The target was a bacterial DUF1844 domain-containing protein.

Target sequence: MTEKDSPVSIDFSTFAVSLGSAALMGLGLAKNPATGNFEKNLDSAKLHIDLLTMLKEKTKGNLTKEEEELLNALLYDTKMRYVEVVKGESKEETKAK

Starting nanobody (VHH), numbered sequentially along the chain: DVQLVESGGGLVQPGGSLRLSCAYSGSIDDILSMDWYRQAPGKERELVAGIIFYPSIGADSTNYADSVKGRFTISRDSAKNTVYLQMNSLKPEDTAVYYCNAYKDTDRGLYEYWGQGTQVTVSS

All structures and outcomes here were computed predictions of the binding interface, not measurements.

## Design 1

The binder mutations Leu32→Asn, Asp105→Thr and Gly109→Gln gave a seemingly much weaker binder in the model than the starting baseline. Leu32 in CDR1 had rested against target Lys79 and Met80, while Asp105 in CDR3 formed a salt bridge with that lysine. Gly109 only grazed the target. No reliable pose emerged, but giving up a hydrophobic contact and a charge pair together was a plausible cause.

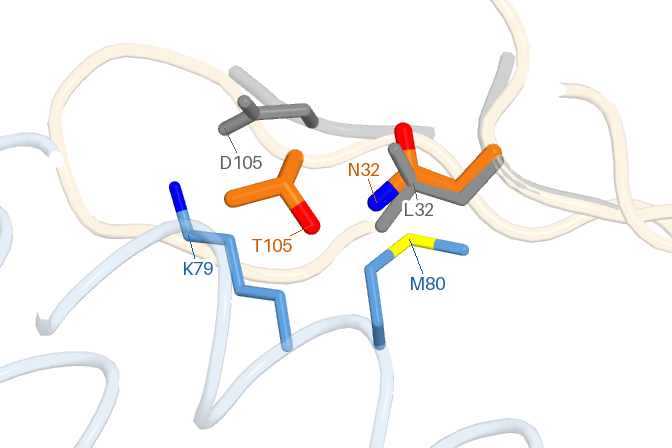
Leu32→Asn and Asp105→Thr overlaid on the baseline pose near target Lys79 and Met80, with old side chains gray, new ones orange and target residues blue. These views use one predicted model apiece and draw its polar contacts as dashes; some don't hold up in repeat predictions, and the text doesn't count them.

## Design 2

With Leu32→Gln, Tyr54→Asp and Tyr103→Phe, predicted binding was far looser than the baseline, and the binder's placement was uncertain. Tyr54 in CDR2 had lain against target Met80 and hydrogen-bonded to Glu84, and Tyr103 in CDR3 had covered target Tyr82 and Val83. Aspartate could have repelled Glu84, while glutamine made position 32 polar.

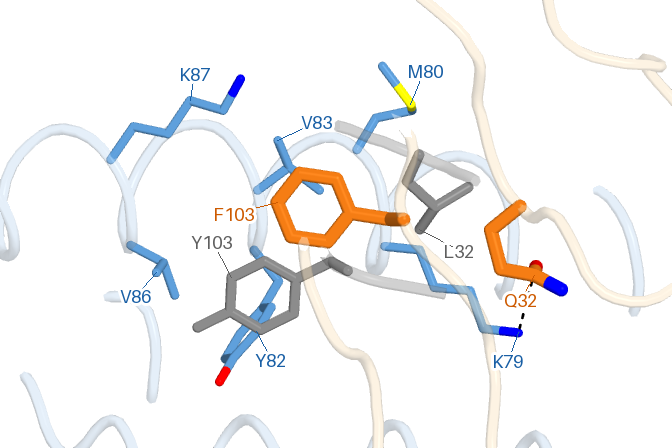
Tyr103→Phe and Leu32→Gln with target Lys79, Met80, Tyr82 and Val83.

## Design 3

Per the model, Asp105→Arg with Leu110→Phe probably impaired recognition severely. Leu110 in CDR3 had touched target Tyr82 and made a backbone hydrogen bond to Lys46. The complex could not be modelled with confidence. Arginine would have put a positive charge where aspartate had paired with target Lys79, and phenylalanine may have been too bulky.

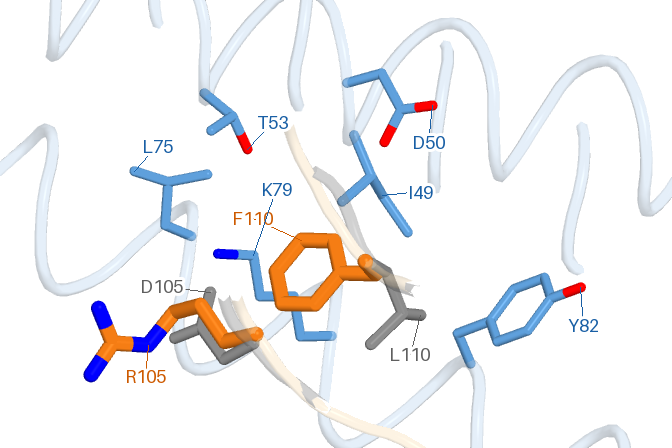
Leu110→Phe and Asp105→Arg on the baseline pose, near target Ile49, Lys79 and Tyr82.

## Design 4

The Ser33→Gln, Ile51→Glu and Gly109→Gln variant was modelled as a weaker binder, with no dependable pose. Ser33 in CDR1 had hydrogen-bonded to target Lys87, which Ile51 in CDR2 only brushed. Position 51 usually points into a nanobody's core, so a charge there may have disturbed the fold.

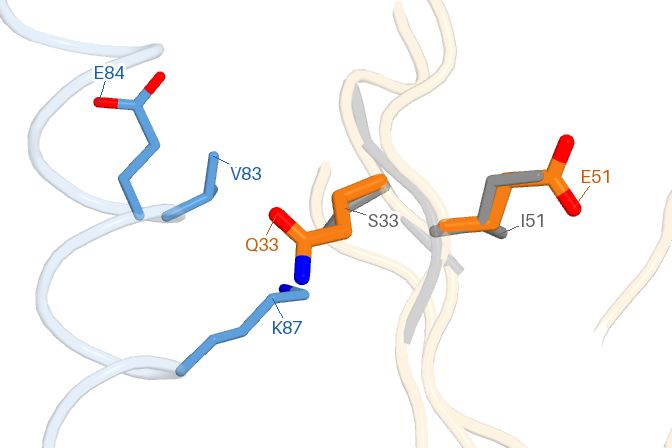
Ser33→Gln and Ile51→Glu on the baseline pose, beside target Val83, Glu84 and Lys87.

## Design 5

Asp35→Ala, Tyr103→Val and Asp107→Phe left predicted binding about level with the baseline, and were not kept. In CDR1, Ala35 still touched target Lys87 but could not form aspartate's salt bridge. Val103 kept target Val83 and lost Tyr82. In CDR3, Phe107 removed a negative charge close to target Glu57 while making little contact itself.

Elsewhere, binder Asn101 gained a hydrogen bond to target Lys87, Leu110 reached target Ile49 and Lys79, and Leu32 left Lys79. Gains and losses apparently balanced.

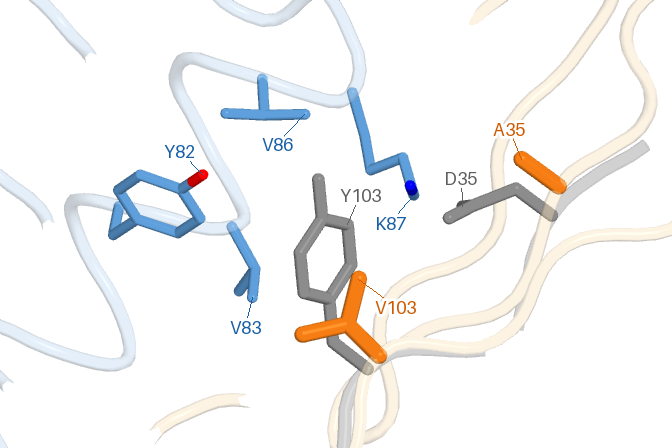
Tyr103→Val and Asp35→Ala with target Tyr82, Val83 and Lys87.

## Design 6

Asp35→Pro, Tyr54→Met and Asp107→Pro were predicted to damage recognition badly, leaving the docking unresolved. Methionine could not reproduce Tyr54's hydrogen bond to target Glu84. Proline at 35 removed the partner of target Lys87 and may also have distorted a β-strand. The contribution of Pro107 could not be separated.

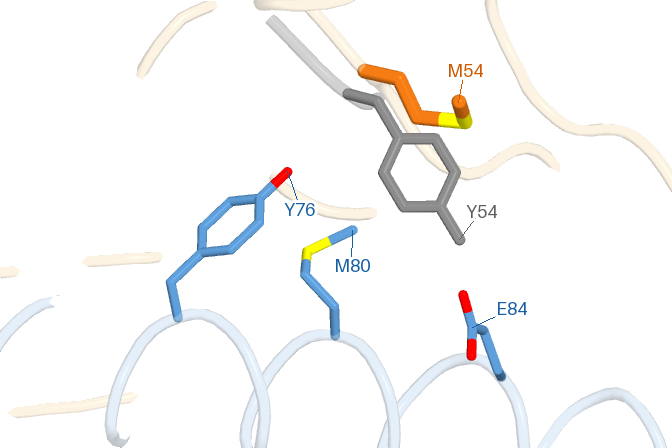
Tyr54→Met on the baseline pose, near target Tyr76, Met80 and Glu84.

## Design 7

Asp35→His, Phe53→Arg and Tyr54→Ile produced a seemingly weaker binder in the model. Phe53 in CDR2 had scarcely met target Met80, but the other two residues had supplied polar bonds to target Lys87 and Glu84. Histidine lacked the negative charge and isoleucine the hydroxyl, a possible explanation that the uncertain pose could not confirm.

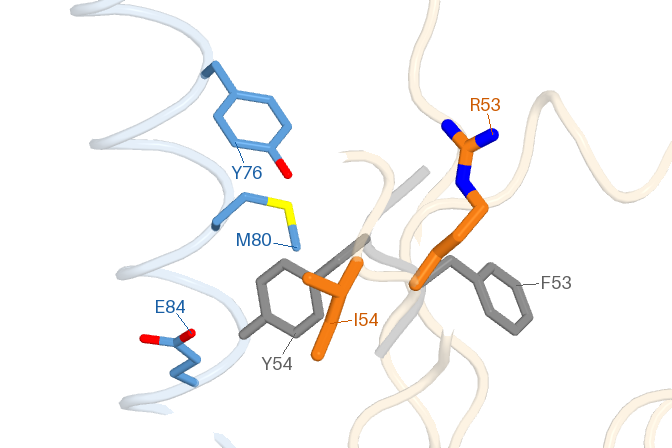
Tyr54→Ile and Phe53→Arg on the baseline pose, with target Tyr76, Met80 and Glu84.

## Design 8

For Ser33→Ile, Ile52→Val and Arg108→Lys, computed binding was much looser than the baseline, and no clear arrangement was found. Ile52 in CDR2 had nestled against target Val83, Glu84 and Lys87, whereas Arg108 in CDR3 was peripheral. Valine may have underfilled its site, and isoleucine at 33 could not offer serine's hydrogen bond to Lys87.

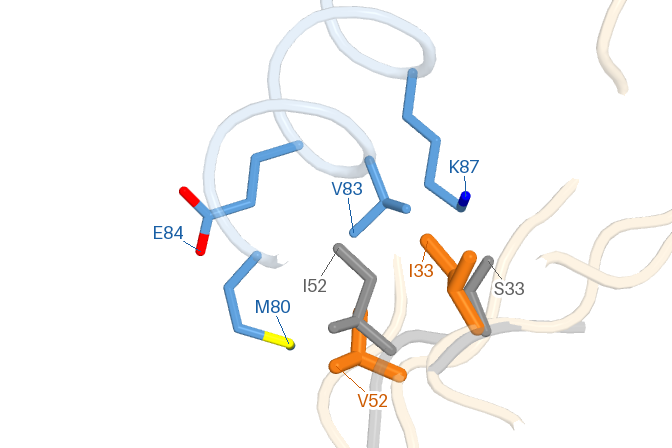
Ile52→Val and Ser33→Ile on the baseline pose, beside target Val83, Glu84 and Lys87.

## Design 9

According to the model, Ser56→Arg, Tyr103→Ile and Asp107→Pro probably enhanced recognition, and this design became the baseline. In CDR2, Ser56 had only skimmed target Tyr76. The longer arginine lay against that ring and hydrogen-bonded to the backbone of target Asn72. Ile103 retained target Val83 but not Tyr82, and Pro107 sat against target Glu57, replacing a like-charge encounter with a neutral contact.

As in design 5, binder Leu110 gained target Ile49 and Lys79, while Leu32 this time left both Lys79 and Met80. The added reach and the relief of repulsion could both have helped, but no mutation was tested alone.

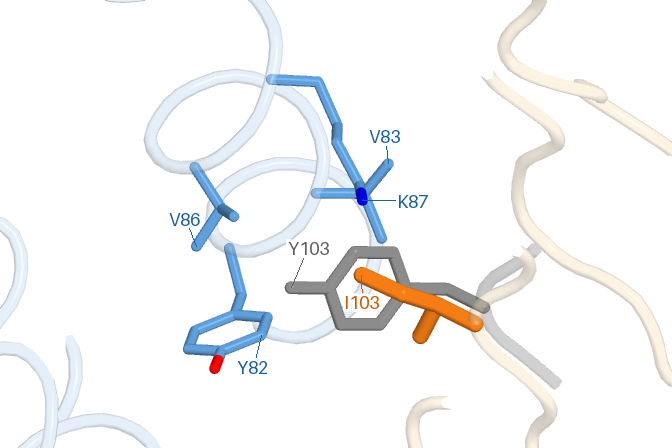
Tyr103→Ile with target Tyr82, Val83, Val86 and Lys87.

## Design 10

The Tyr54→Arg, Arg108→Lys and Glu112→Gln variant appeared to be a weaker binder in the model. Arg54 formed a salt bridge with target Glu84 but lacked tyrosine's contact with Met80, and binder Arg56 lost its bond to target Asn72. Lys108 remained marginal, and CDR3 position 112 made no lasting contact in either form. The new charge pair seemingly did not repay those losses.

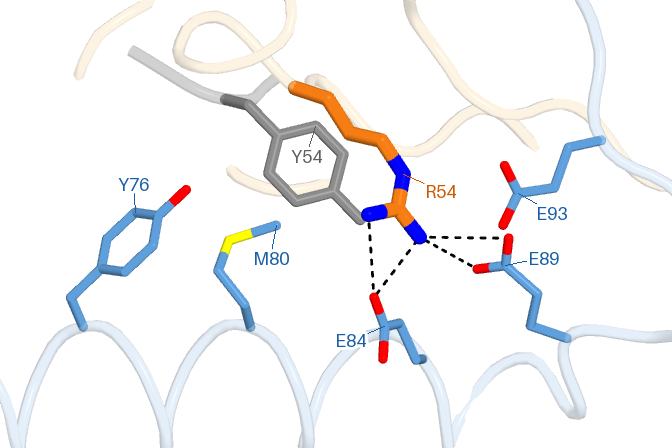
Tyr54→Arg with target Tyr76, Met80 and Glu84.

## Design 11

Asn101→Glu, Gly109→Asp and Leu110→Gly, all in CDR3, made predicted binding far looser, with no trustworthy pose. Asn101 had no stable contact, but Leu110 now touched target Ile49, Lys79 and Tyr82 and made backbone hydrogen bonds to Lys46 and Asp50. Glycine removed that hydrophobic side chain, while Asp109 would have brought a like charge near target Asp50.

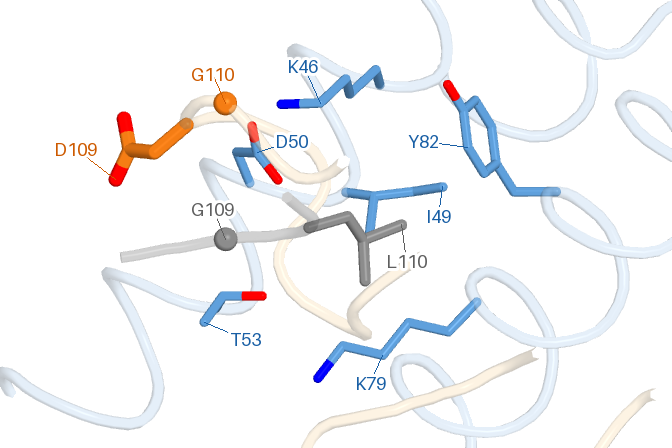
Leu110→Gly and Gly109→Asp on the baseline pose, near target Ile49, Asp50, Lys79 and Tyr82.

## Design 12

Gly109→Asp with Glu112→Asp was predicted to impair recognition sharply, and the binder could not be placed reliably. Glu112 had no persistent contact and its replacement kept the charge, so suspicion fell on position 109, beside target Asp50 and Thr53. Repulsion was possible, but neutral glutamine there had also accompanied losses, suggesting that the loop needed glycine's small size or flexibility.

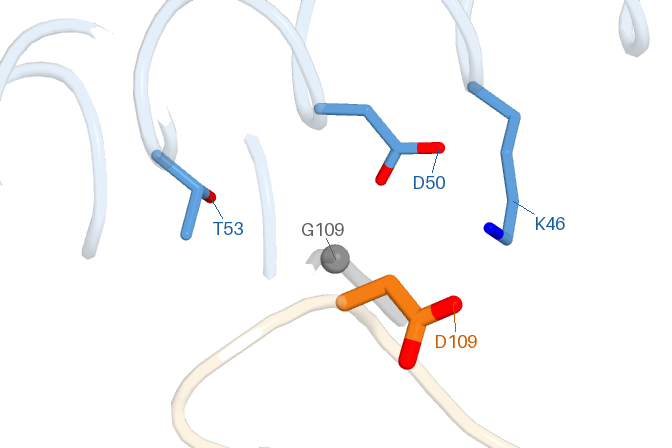
Gly109→Asp with target Lys46, Asp50 and Thr53.

## Design 13

Leu32→Trp and Leu110→His yielded a much weaker binder in the model, without a settled pose. Leu32 had been resting on target Val83, where tryptophan may have been too large. Histidine put a polar ring where leucine had fitted against target Ile49, Lys79 and Tyr82.

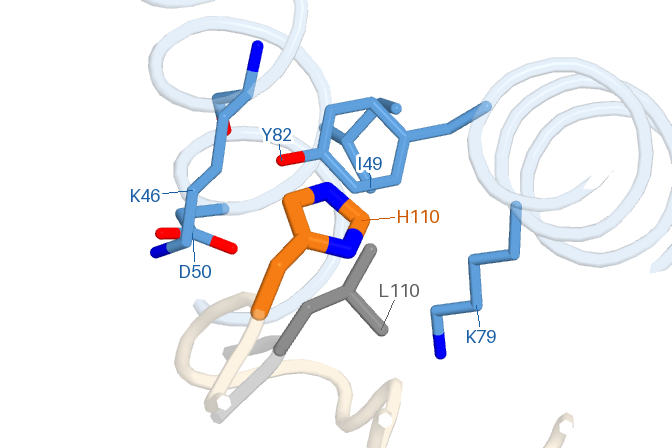
Leu110→His on the baseline pose, among target Ile49, Lys79 and Tyr82.

## Design 14

With Pro55→Leu, Arg56→Leu and Leu110→Tyr, expected binding fell far below the baseline and the pose was indeterminate. Pro55 and Arg56 had both leaned on target Tyr76. The leucines removed proline's constraint on CDR2 and the side chain that reached target Asn72, while tyrosine may have crowded the site at 110.

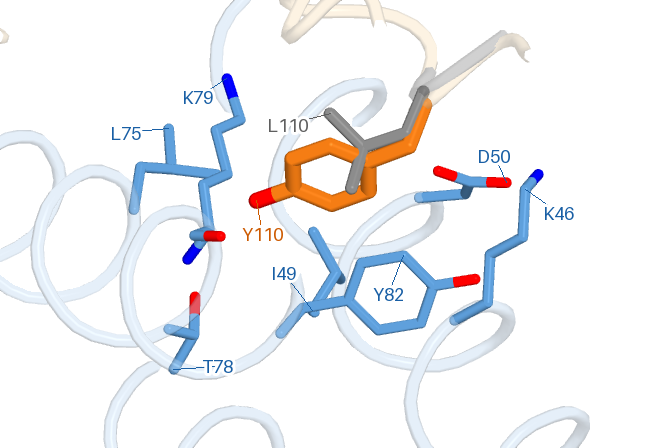
Leu110→Tyr on the baseline pose, near target Ile49, Leu75, Lys79 and Tyr82.

## Design 15

Per the model, Arg56→Ser, Ile103→Leu and Pro107→Asp probably harmed recognition greatly. No convincing complex was obtained. Two mutations restored starting residues, shortening the side chain at target Tyr76 and returning a negative charge near target Glu57. That supported the reading of design 9, although leucine's different shape against target Val83 could also have mattered.

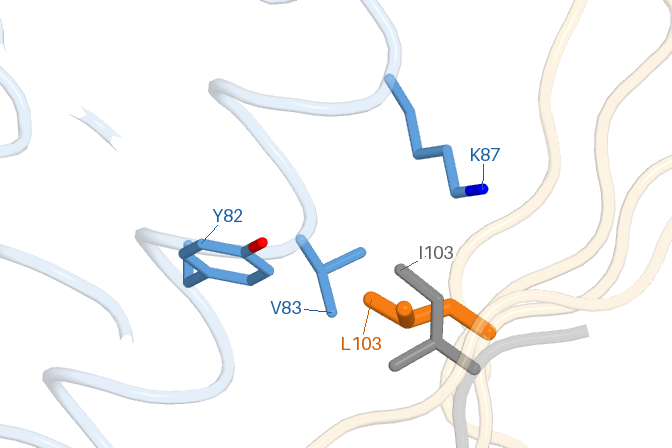
Ile103→Leu with target Tyr82, Val83 and Lys87.

## Design 16

Ile28→Thr, Phe53→His and Arg108→Tyr gave a seemingly stronger binder in the model, and all were carried forward. Position 28 in CDR1 stayed out of regular contact, His53 grazed target Met80 as phenylalanine had, and Tyr108 brushed target Asp50 and Thr53. These contacts did not explain the gain. It may have been indirect, since binder Leu32 regained Met80 and Tyr54 settled against target Glu84.

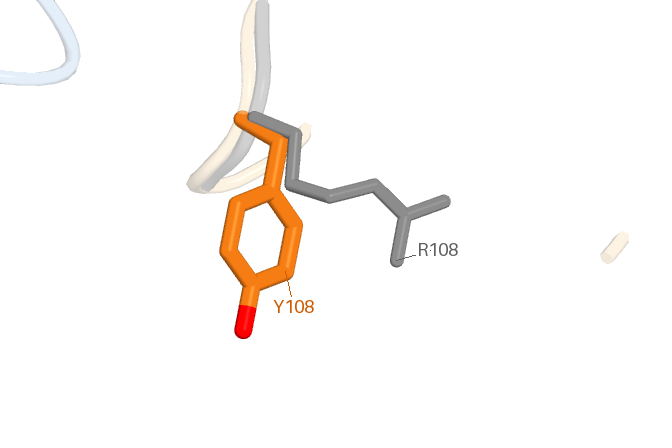
Arg108→Tyr, with no target residue close enough to be drawn.

## Design 17

Ile57→Thr and Tyr111→Lys made predicted binding tighter than the baseline, and both were kept. In CDR2, Ile57 had just reached target Tyr76, but neither Thr57 nor either residue at CDR3 position 111 held a contact. Binder Ile51 gained a backbone hydrogen bond to target Lys87, while Asp35 lay less closely against that lysine but kept its salt bridge. A small shift in seating was possible, though the cause remained unclear.

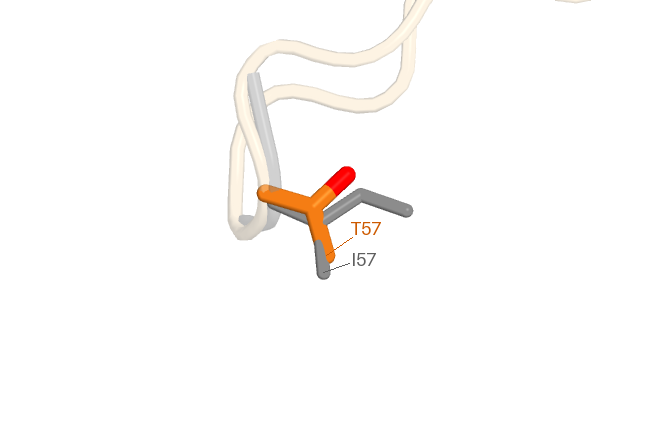
Ile57→Thr, with no target residue within drawing range.

## Design 18

Ile52→Leu, Pro107→Ile and Leu110→Asp were computed to weaken recognition severely, leaving the binder's position in doubt. Aspartate placed a charge by target Ile49 and Asp50, where leucine had supplied hydrophobic surface. The other mutations changed the shapes that had fitted target Val83 and Glu57, and may have added to the loss.

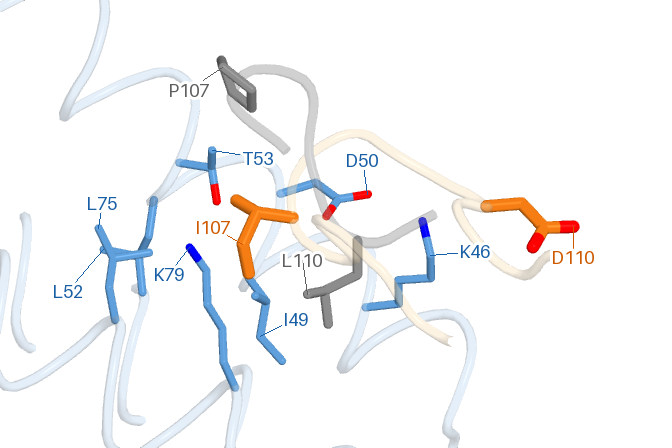
Leu110→Asp and Pro107→Ile on the baseline pose, near target Ile49, Asp50, Thr53 and Lys79.

## Design 19

The Ser33→Phe, Tyr54→Trp and Leu110→His variant was modelled as a far weaker binder, with no credible pose. Ser33 now sat against target Val83, perhaps with no room for a ring. Tryptophan lacked the hydroxyl that Tyr54 offered target Glu84, and histidine again replaced the leucine beside target Ile49.

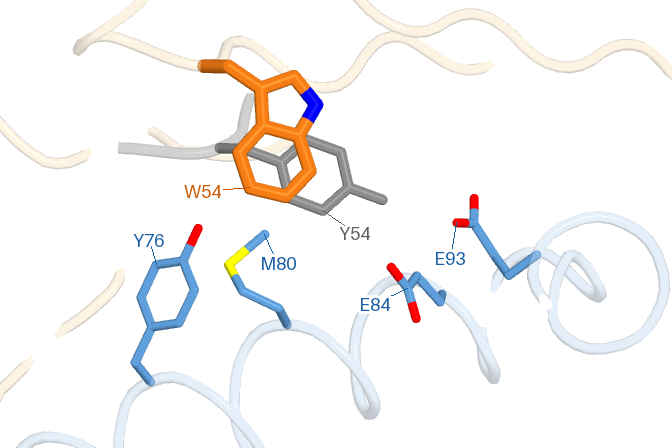
Tyr54→Trp on the baseline pose, near target Tyr76, Met80 and Glu84.

## What the predictions favored

Design 17 was the best overall, with a confidently modelled interface and far better predicted binding than the start. It combined the mutations of designs 9, 16 and 17.

Final sequence: DVQLVESGGGLVQPGGSLRLSCAYSGSTDDILSMDWYRQAPGKERELVAGIIHYPRTGADSTNYADSVKGRFTISRDSAKNTVYLQMNSLKPEDTAVYYCNAIKDTPYGLKEYWGQGTQVTVSS

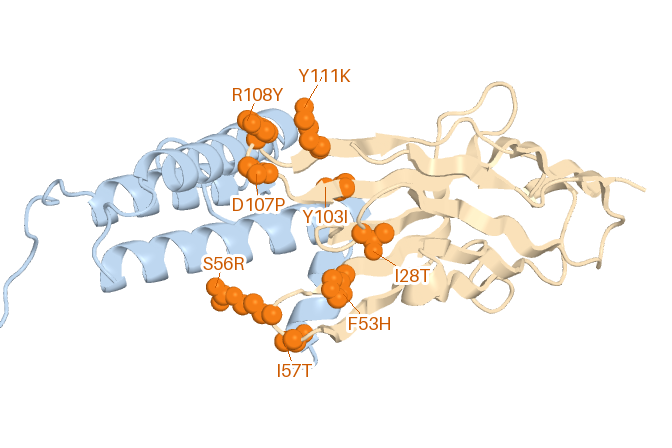
The final complex, with the target pale blue, the binder pale orange and side chains that differ from the start shown as orange spheres.

The predictions favored compact hydrophobic side chains against the target's helices. Binder Leu32, Ile52 and Ile103 gathered around target Val83, along with the small Ser33. Leu110 met target Ile49, Lys79 and Tyr82 while its backbone bonded to Lys46 and Asp50. Tyr54 supplied both a ring for target Met80 and a hydroxyl for Glu84. Every design that replaced Leu32, Ser33, Ile52, Tyr54, Gly109 or Leu110 fared worse, though always with other mutations present.

Around this core, the models favored acidic partners for the target's lysines: Asp105 for Lys79 and, less strictly, Asp35 for Lys87. Lys87 also met framework Leu47 and the backbone of Ile51. Pro55 and the long Arg56 covered target Tyr76, although the bond to Asn72 was absent from the final model. A neutral Pro107 suited target Glu57.

The predictions argued against acidic residues facing target Asp50, Glu57 or Glu84, a positive charge facing Lys79, any side chain at binder position 109, and rings or charges at 110. The later predicted gains came from positions at or beyond the edge of the interface, with the central side chains left in place.